# Side-chain swaps in a minibinder against a BetI-type repressor domain

The target was the BetI-type transcriptional repressor C-terminal domain-containing protein from Streptomyces purpureus.

Target sequence: MLEQPPPRAILRACLGGMLPLDDKSRIGHRVSAAYFARAVHDEELRTEAREGIPKLAAFFANLLRQAQDRGEIAADRDPDTEAMLLISLADGLTAYTLLDVQTPERAEELLDQHLGRLFTPADDSPERP

Starting binder sequence: SKNLTPEERKEKYKKGIKEHFAERGNIVLESLERVMDEYGISEESKEKQLKEAREQLSNLPPEDYEELLQ

This is the structural model for those sequences.
């Protein structure tokens, strides 16, 4: 038996840590947003971003693969696709939290709703005719 | 006026982007450690898992990254 927390708990902690949930992290995220806004318009700067995002995606995909192997995620989900979607969600939640479109608490709620949908096994319904 | 040259400005932004991804990696490692503490994972297993995560998140050249996605 492997000694490890559930993959969902690890993902939730990591993704939550990436959100601007307190005053200190909001400042760091504002600085980062300025750098990435510049990179959208400059090919050389985009090269730097292209190096960082895939590493995080691969880490999350490995966790999602483990969850799928444990039957916690439907077998027909693609872990690499879902990892990139999770990062995209976290970045979008960050943007709208920094703009005060939503509260930090709402951002966490949305993250939890998405993880709840993702961590639904495909075919364990108790209903049978 | 006497501002950063275009090349100095670009180097500042490259550094900022690299620091952003380094900080993201640190956040992930800290979050992983916190969850392992919450679940009572042994120190031996925790050290092993943190070492593996740090290696995965930090030093891959761009060409090696695609193998990691396999």
């Amino acid at each position: 038996m492997l000694e490890q927390p559930p993959p969902r708990a690890i993902l939730r902690a990591c993704l939550g840590g990436m959100l601007p949930l307190d005053d200190k992290s909001r400042i760091g995220h504002r600085v980062s947003a300025a750098y990435f806004a510049r990179a959208v318009h400059d090919e050389e700067l985009r090269t730097e971003a292209r190096e960082g995002i895939p590493k995080l995606a691969a880490f999350f995909a490995n966790l999602l693969r483990q969850a799928q192997d444990r039957g916690e995620i439907a077998a027909d989900r693609d872990p690499d696709t879902e990892a990139m979607l999770l990062i995209s969600l976290a970045d979008g939640l960050t943007a709208y939290t920094l703009l005060d479109v939503q509260t930090p608490e709402r951002a966490e709620e949305l993250l939890d709703q998405h993880l709840g949908r993702l961590f639904t096994p495909a075919d364990d319904s108790p209903e049978r005719p | 006026s006497k501002n950063l040259t275009p090349e100095e400005r670009k180097e500042k932004y490259k550094k900022g982007i690299k620091e952003h991804f380094a900080e993201r990696g640190n956040i992930v490692l800290e979050s992983l450690e916190r969850v392992m503490d919450e679940y009572g994972i042994s120190e031996e297993s925790k050290e092993k898992q943190l070492k593996e995560a740090r290696e995965q998140l930090s030093n891959l050249p761009p060409e090696d990254y695609e193998e990691l996605l396999q």

All structures and outcomes below came from computational prediction, and none was confirmed by experiment.

## 1. I27Y, R34Y, M36K

In the binder's first helix, I27 lay against target G17, R34 grazed target A13, and M36 rested on target P5. The mutant was predicted to bind far worse than the start. It could not be placed reliably on the target, so no contacts were available to explain the loss.

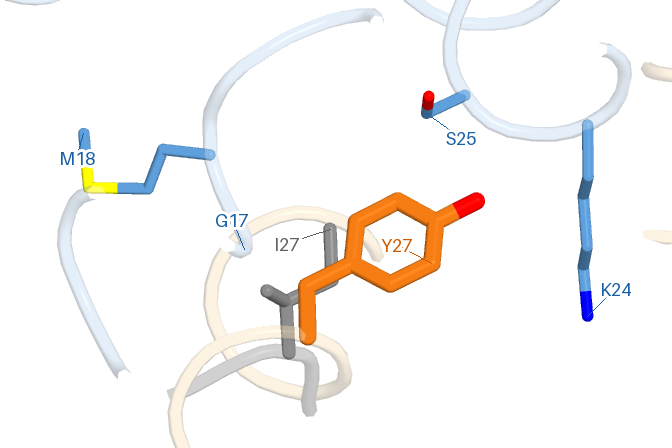
I27Y near target G17, M18, K24 and S25, with the old side chain gray, the new one orange and target residues blue. Dashes in these pictures mark polar contacts in a single prediction; a bond that most other predictions lack is treated as absent in the text.

## 2. L32Y, L57A

Binder L32, in helix 1, touched target I10, while L57, in helix 2, met target L56 and F59. Predicted binding was essentially unchanged, and the start remained the current lead. Y32 reached both target I10 and F59, whereas A57 kept only F59, so a gain and a loss of packing may have cancelled.

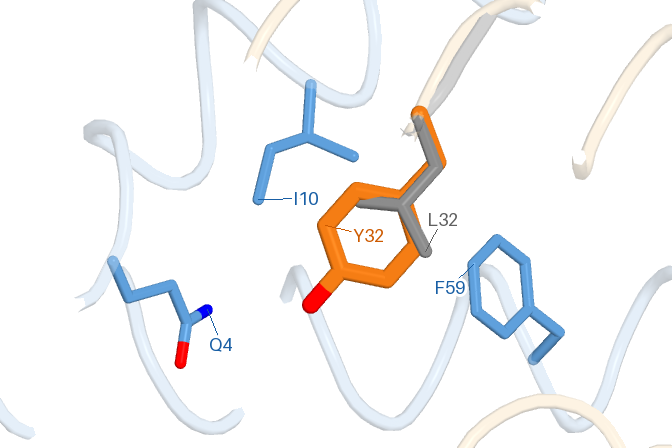
L32Y beside target Q4, I10 and F59.

## 3. G16A, F21N, V28F

Along helix 1, G16 brushed target Y35, F21 covered target A49, G52 and I53, and V28 sat against target C14 and F59. This mutant was inferior by the score. A16 packed against Y35, and N21 traded the ring's contacts for a hydrogen bond to the target E48 backbone. F28 added target M18, L56 and F60, but may have been too bulky for that hydrophobic patch.

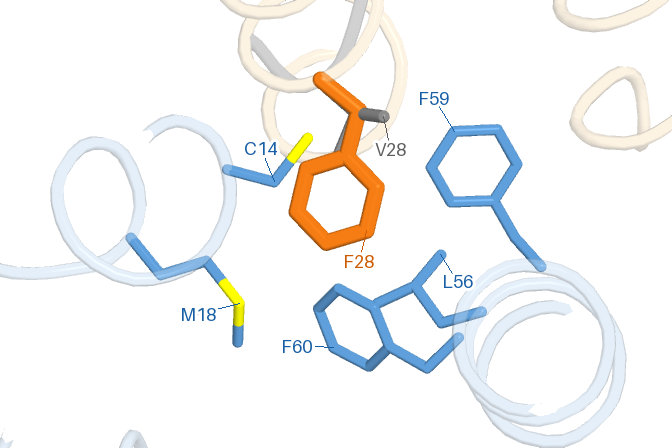
V28F among target C14, M18, L56, F59 and F60.

## 4. I17R, H20F, Y39V

Binder I17 contacted target Y35, L45 and E48, H20 hydrogen-bonded to target S32, and Y39 lay on target P5, P6 and A9. Together the swaps were predicted to impair binding. F20 spread over target S32, Y35 and F36, but R17 retained only E48 and V39 fell short of A9. Reduced nonpolar packing at binder positions 17 and 39 was a plausible cause.

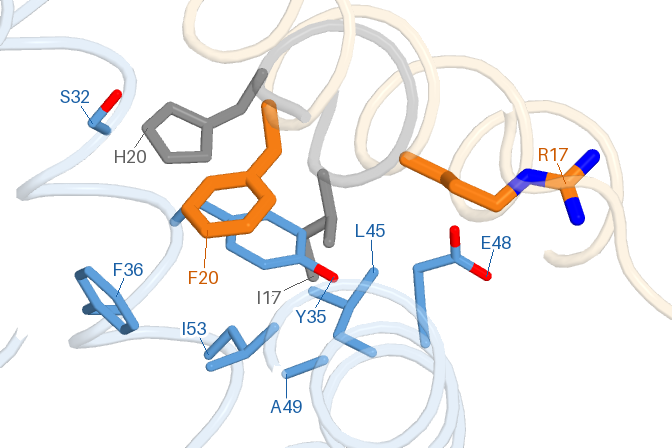
I17R and H20F with target S32, Y35, F36, L45 and E48.

## 5. K10E, S31T, I41Y

Binder K10 formed salt bridges with target D42 and E44, and S31 hydrogen-bonded to the target A13 backbone. I41, in the loop after helix 1, lay along target E3, Q4 and P5. By the score, the mutant was far inferior. E10 paired with target R38 but sat close to the like-charged D42, and T31 lost the hydrogen bond. These costs may have outweighed the new bonds from Y41 to the target E3 and Q4 backbone.

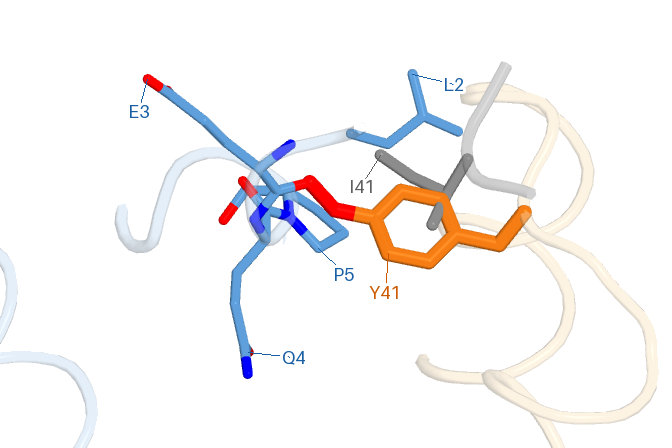
I41Y alongside target L2, E3, Q4 and P5.

## 6. G16A, Y39P

Binder G16 scarcely reached target Y35, while Y39, late in helix 1, covered target P5, P6 and A9. The pair was predicted to impair binding severely. A16 again met Y35, but P39 had no lasting contact with the target. Proline was the likelier culprit, since it removed the aromatic ring and lacks the backbone NH that sustains a helix.

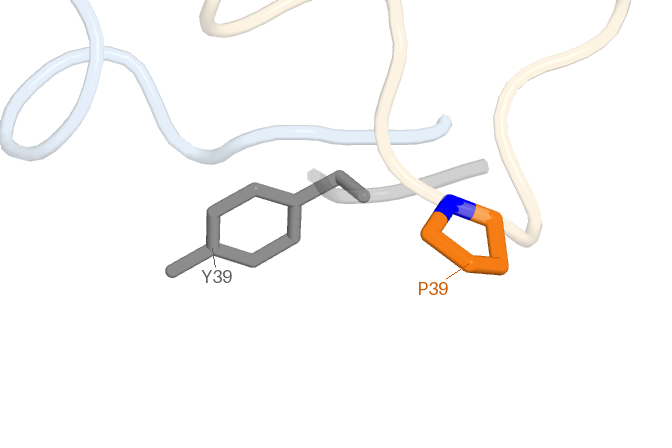
Y39P, with the old binder laid onto the new pose and no target residue near enough to draw.

## 7. I17T, R34E, A53P

Binder I17 packed against target Y35, L45 and E48, R34 skimmed target A13, and A53 in helix 2 touched target F59. The mutant was predicted to bind worse. T17 held only E48, E34 made no stable contact, and P53 stayed on F59. Binder S45 and Q56 also lost hydrogen bonds to the target backbone, so proline may have disturbed helix 2 while threonine thinned the packing of helix 1.

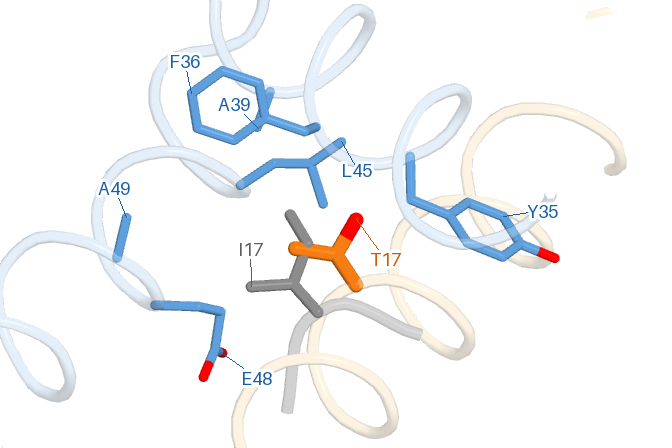
I17T near target Y35, L45, E48 and A49.

## 8. Q56K, L60Y

Binder Q56 hydrogen-bonded to the target A58 backbone and leaned on target F59, and L60, in the following loop, touched target K55. The mutant was about level with the current lead by the score and was not kept. K56 only grazed target K55, F59 and N62, and Y60 found no steady partner, suggesting that the original contacts contributed little.

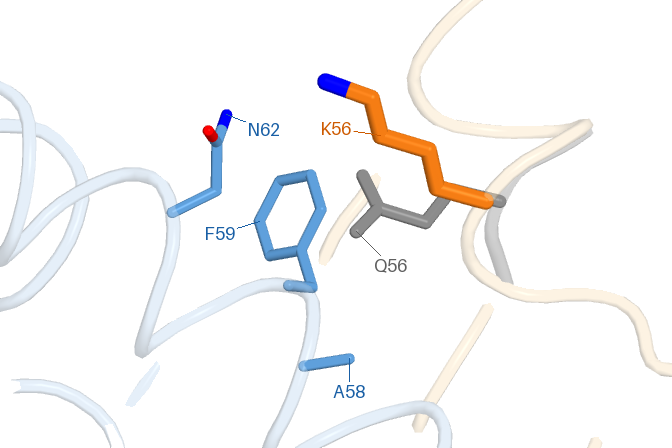
Q56K beside target A58, F59 and N62.

## 9. I17V, I41V, A53R

Binder I17 sat on target Y35, L45 and E48, I41 on target E3, Q4 and P5, and A53 on target F59. The score rated this mutant inferior. V17 exchanged target L45 for A49, V41 lost Q4, and R53 remained against F59. Hydrogen bonds from binder S45, Q56 and S58 also disappeared, perhaps because the shorter valines or the long arginine shifted the fit.

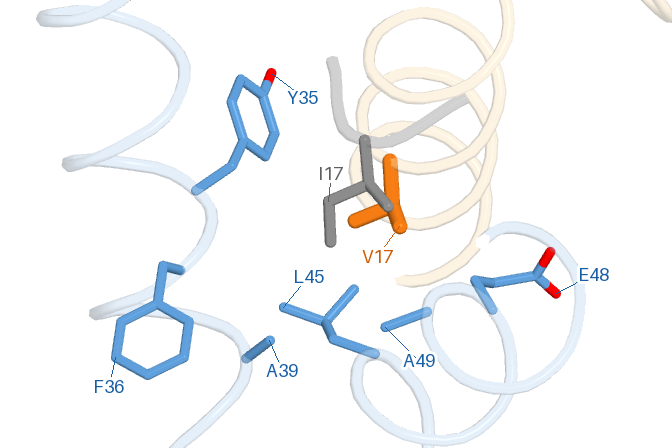
I17V with target Y35, L45, E48 and A49.

## 10. L32F, Q56M

Binder L32 rested on target I10, and Q56 engaged target F59 and the backbone of A58. These swaps were predicted to improve binding, and the mutant became the current lead. F32 still contacted I10, while M56 kept F59 without the hydrogen bond. No new partner explained the gain, although more nonpolar surface against these hydrophobic residues could have helped. Neither swap was tested alone.

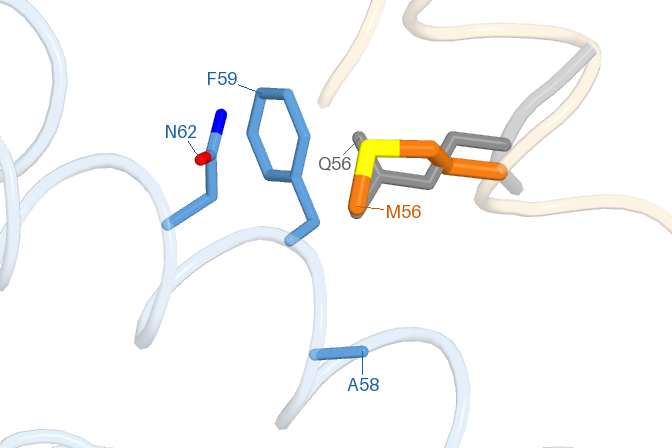
Q56M next to target A58, F59 and N62.

## 11. K14Y, Y39M

In the current lead, K14 lay against target L45 and E48, and Y39 against target P5, P6 and A9. Much worse binding was predicted for the mutant. Y14 kept only L45, and M39 lost A9. As with valine and proline, replacing binder Y39 reduced its coverage, which suggested that the ring mattered, though K14Y could have shared the blame.

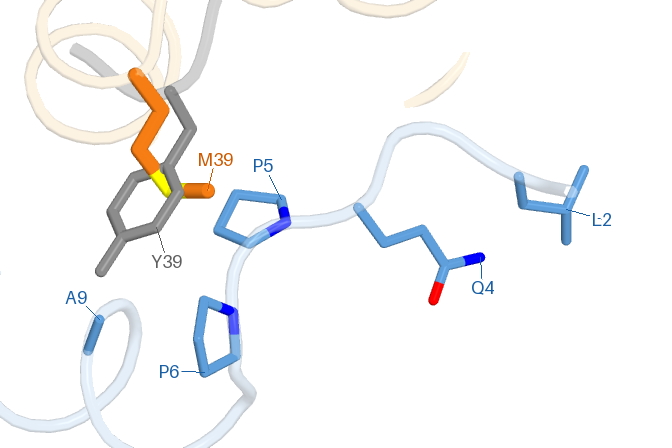
Y39M near target L2, Q4, P5, P6 and A9.

## 12. H20M, F21N, S45N

Binder H20 hydrogen-bonded to target S32, F21 covered target A49, G52 and I53, and S45 in helix 2 bonded to the target E3 backbone. The mutant was superior by the score and was carried forward as the current lead. M20 packed against target S32 and Y35, and N21 bonded to the target E48 backbone. N45 touched E3 and bonded to the target L2 backbone. Because F21N had also appeared in the inferior mutant 3, the accompanying swaps probably made the difference.

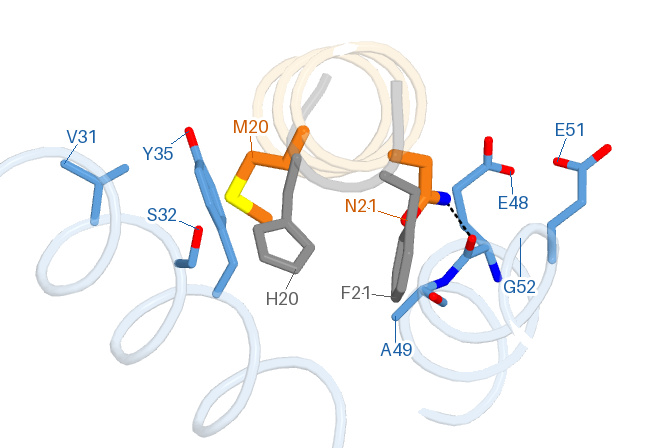
F21N and H20M with target V31, S32, Y35, E48, A49 and G52.

## 13. K18L, L60T, L69F

Binder K18 touched target E48, L60 now lay on target P54, and L69 in helix 3 just reached target M84. Predicted binding hardly moved, and the current lead stood. L18 only brushed E48, and neither T60 nor F69 held a contact, so these positions appeared peripheral.

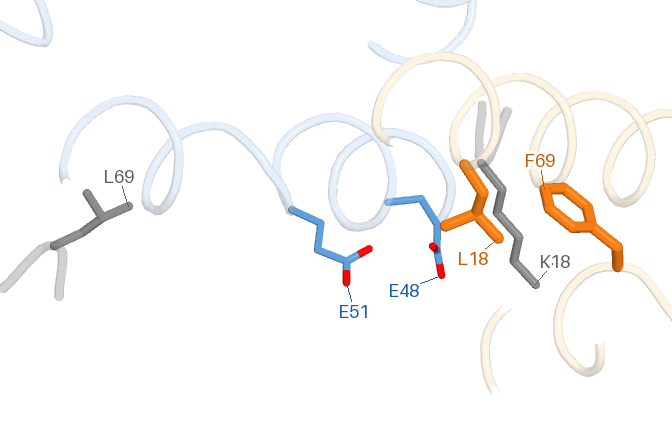
L69F and K18L with target E48 and E51, the old binder laid onto the new pose.

## 14. K14I, E38K, S58I

Binder K14 formed a salt bridge with target E44 and touched target L45. E38 had no regular partner, and loop residue S58 grazed target K55. The mutant was comparable by the score and was not adopted. I14 packed against target E44, L45 and E48, K38 stayed free, and the I58 backbone bonded to K55. These gains may have offset the loss of the salt bridge and of binder S31's hydrogen bond.

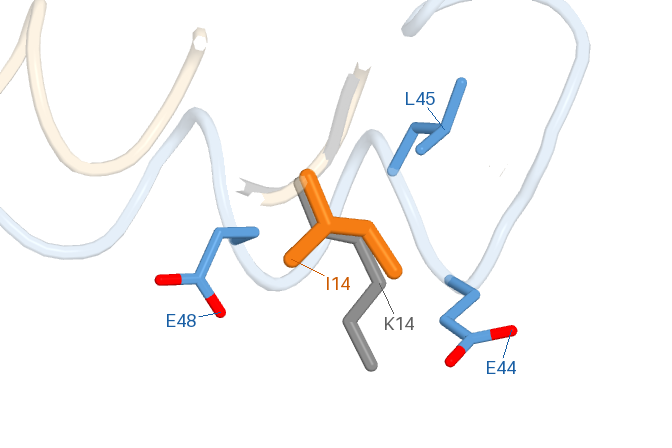
K14I beside target E44, L45 and E48.

## 15. K14Y, M20L, I41W

Binder K14 contacted target E44 and L45, M20 met target S32 and Y35, and I41 ran along target L2 through P5. The combination was predicted to impair binding greatly. No dependable bound arrangement emerged, leaving the cause open. K14Y and an aromatic residue at binder position 41 had each accompanied an earlier large loss, so bulk at either site was suspect.

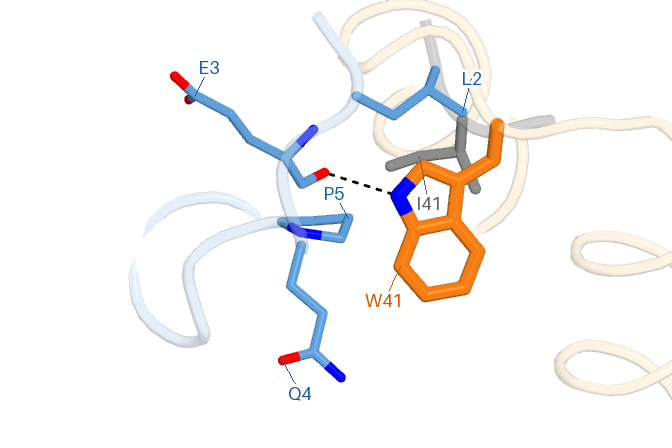
I41W near target L2, E3, Q4 and P5.

## 16. Y13E, G16A, Y65L

Binder Y13 packed against target Y35, R38 and L45 and hydrogen-bonded to R38. G16 lightly touched target Y35, and Y65 in helix 3 rested on target R50 and P54. The mutant was predicted to bind better and became the current lead. E13 kept Y35 and L45 while forming a salt bridge with R38, A16 settled against Y35, and L65 had no persistent contact. The charge pair was a likely contributor. Alanine may have added packing and helix stability, although it had not rescued mutants 3 and 6.

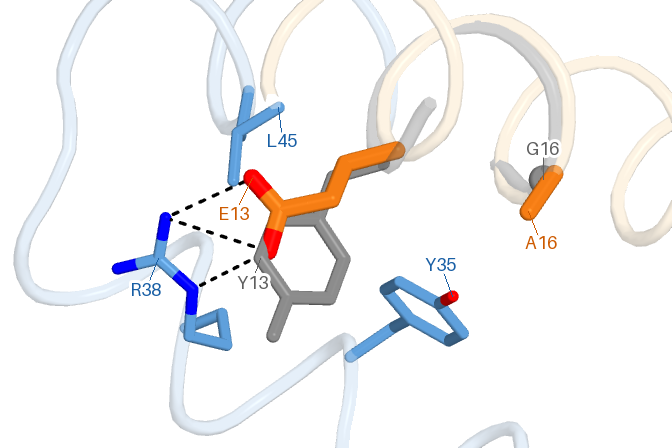
Y13E and G16A with target Y35, R38 and L45.

## 17. A16D, F32W, M36A

Binder A16 lay on target Y35, F32 now bridged target I10 and F59, and M36 touched target P5. By the score, the result was inferior to the current lead. D16 added a hydrogen bond to Y35, but W32 exchanged F59 for P5, and A36 hardly reached P5. Binder V35 also lost target I10, suggesting that the redistributed bulk upset the hydrophobic fit.

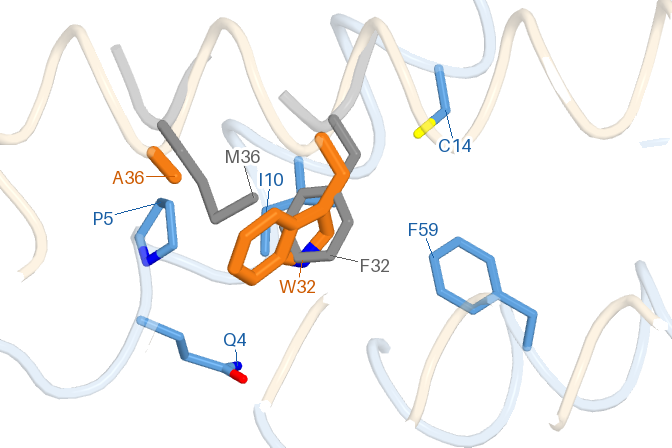
F32W and M36A among target Q4, P5, I10, C14 and F59.

## 18. K10Y, V28M, I41Y

Binder K10 paired with target D42 and E44, V28 contacted target C14, M18 and F59, and I41 lined target L2 through P5. The swaps were predicted to impair binding. Y10 hydrogen-bonded to D42 but could not form salt bridges, and M28 gained target L56 and F60 while losing F59. Y41 bonded to the target Q4 backbone but lost L2, and binder N45 lost its hold on L2 and E3. Either the missing charge or crowding could have been responsible.

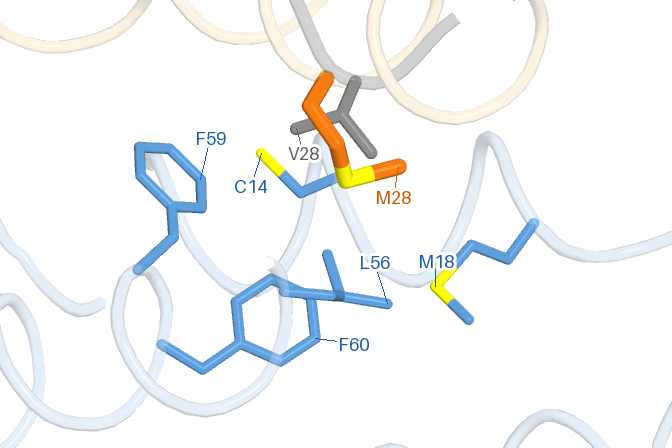
V28M with target C14, M18, L56, F59 and F60.

## 19. A16S, R24I, M56E

Binder A16 touched target Y35, R24 skimmed target G52, I53 and L56, and M56 lay across target A58, F59 and N62. This mutant was predicted to bind worse. S16 hydrogen-bonded to Y35, I24 only grazed L56, and E56 retained just F59. Binder N45 again lost its contacts. A carboxylate beside F59 may have been unfavorable, as may a polar group at binder position 16.

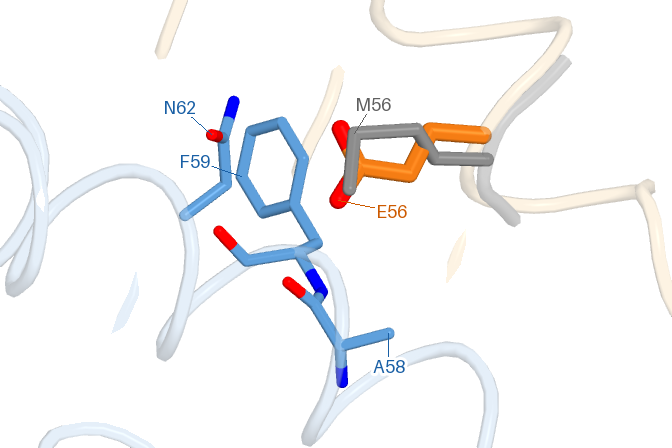
M56E beside target A58, F59 and N62.

## The resulting design

Mutant 16 was the best overall, carrying Y13E, G16A, H20M, F21N, L32F, S45N, Q56M and Y65L. It was predicted to bind far better than the start, and its interface was modelled with confidence.

Final binder sequence: SKNLTPEERKEKEKKAIKEMNAERGNIVLESFERVMDEYGISEENKEKQLKEAREMLSNLPPEDLEELLQ

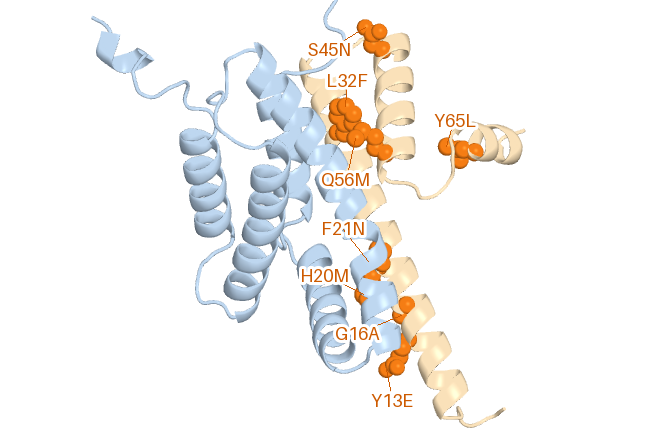
The whole final complex, with the target pale blue, the binder pale orange and side chains that differ from the start as orange spheres.

## What the predictions favored

Binder helix 1 carried most of the interface. Near its beginning, the predictions favored complementary charges, with K10 facing target D42 and E44, and E13 facing target R38. Around target Y35 they favored the nonpolar binder residues A16, I17 and M20, with N21 bonding to the target E48 backbone nearby.

Farther along, the preference was for hydrophobic side chains of matched size: compact V28 against target C14, M18 and F59, and F32 between target I10 and F59. Binder V35, M36 and aromatic Y39 covered the area around target P5, while small, polar S31 bonded to the target A13 backbone. Beyond helix 1, I41 and N45 held the target's N-terminal segment, and nonpolar A53, M56 and L57 gathered around target F59.

The predictions disfavored mutants that removed the charge at binder position 10, replaced I17 or Y39, enlarged V28, resized I41 or put proline in a helix. Tyrosine at 14, polar residues at 16, tryptophan at 32 and glutamate at 56 also accompanied losses, whereas positions 18, 38, 58, 60 and 69 appeared tolerant. Since every mutant combined several swaps, these preferences for single positions remained inferences.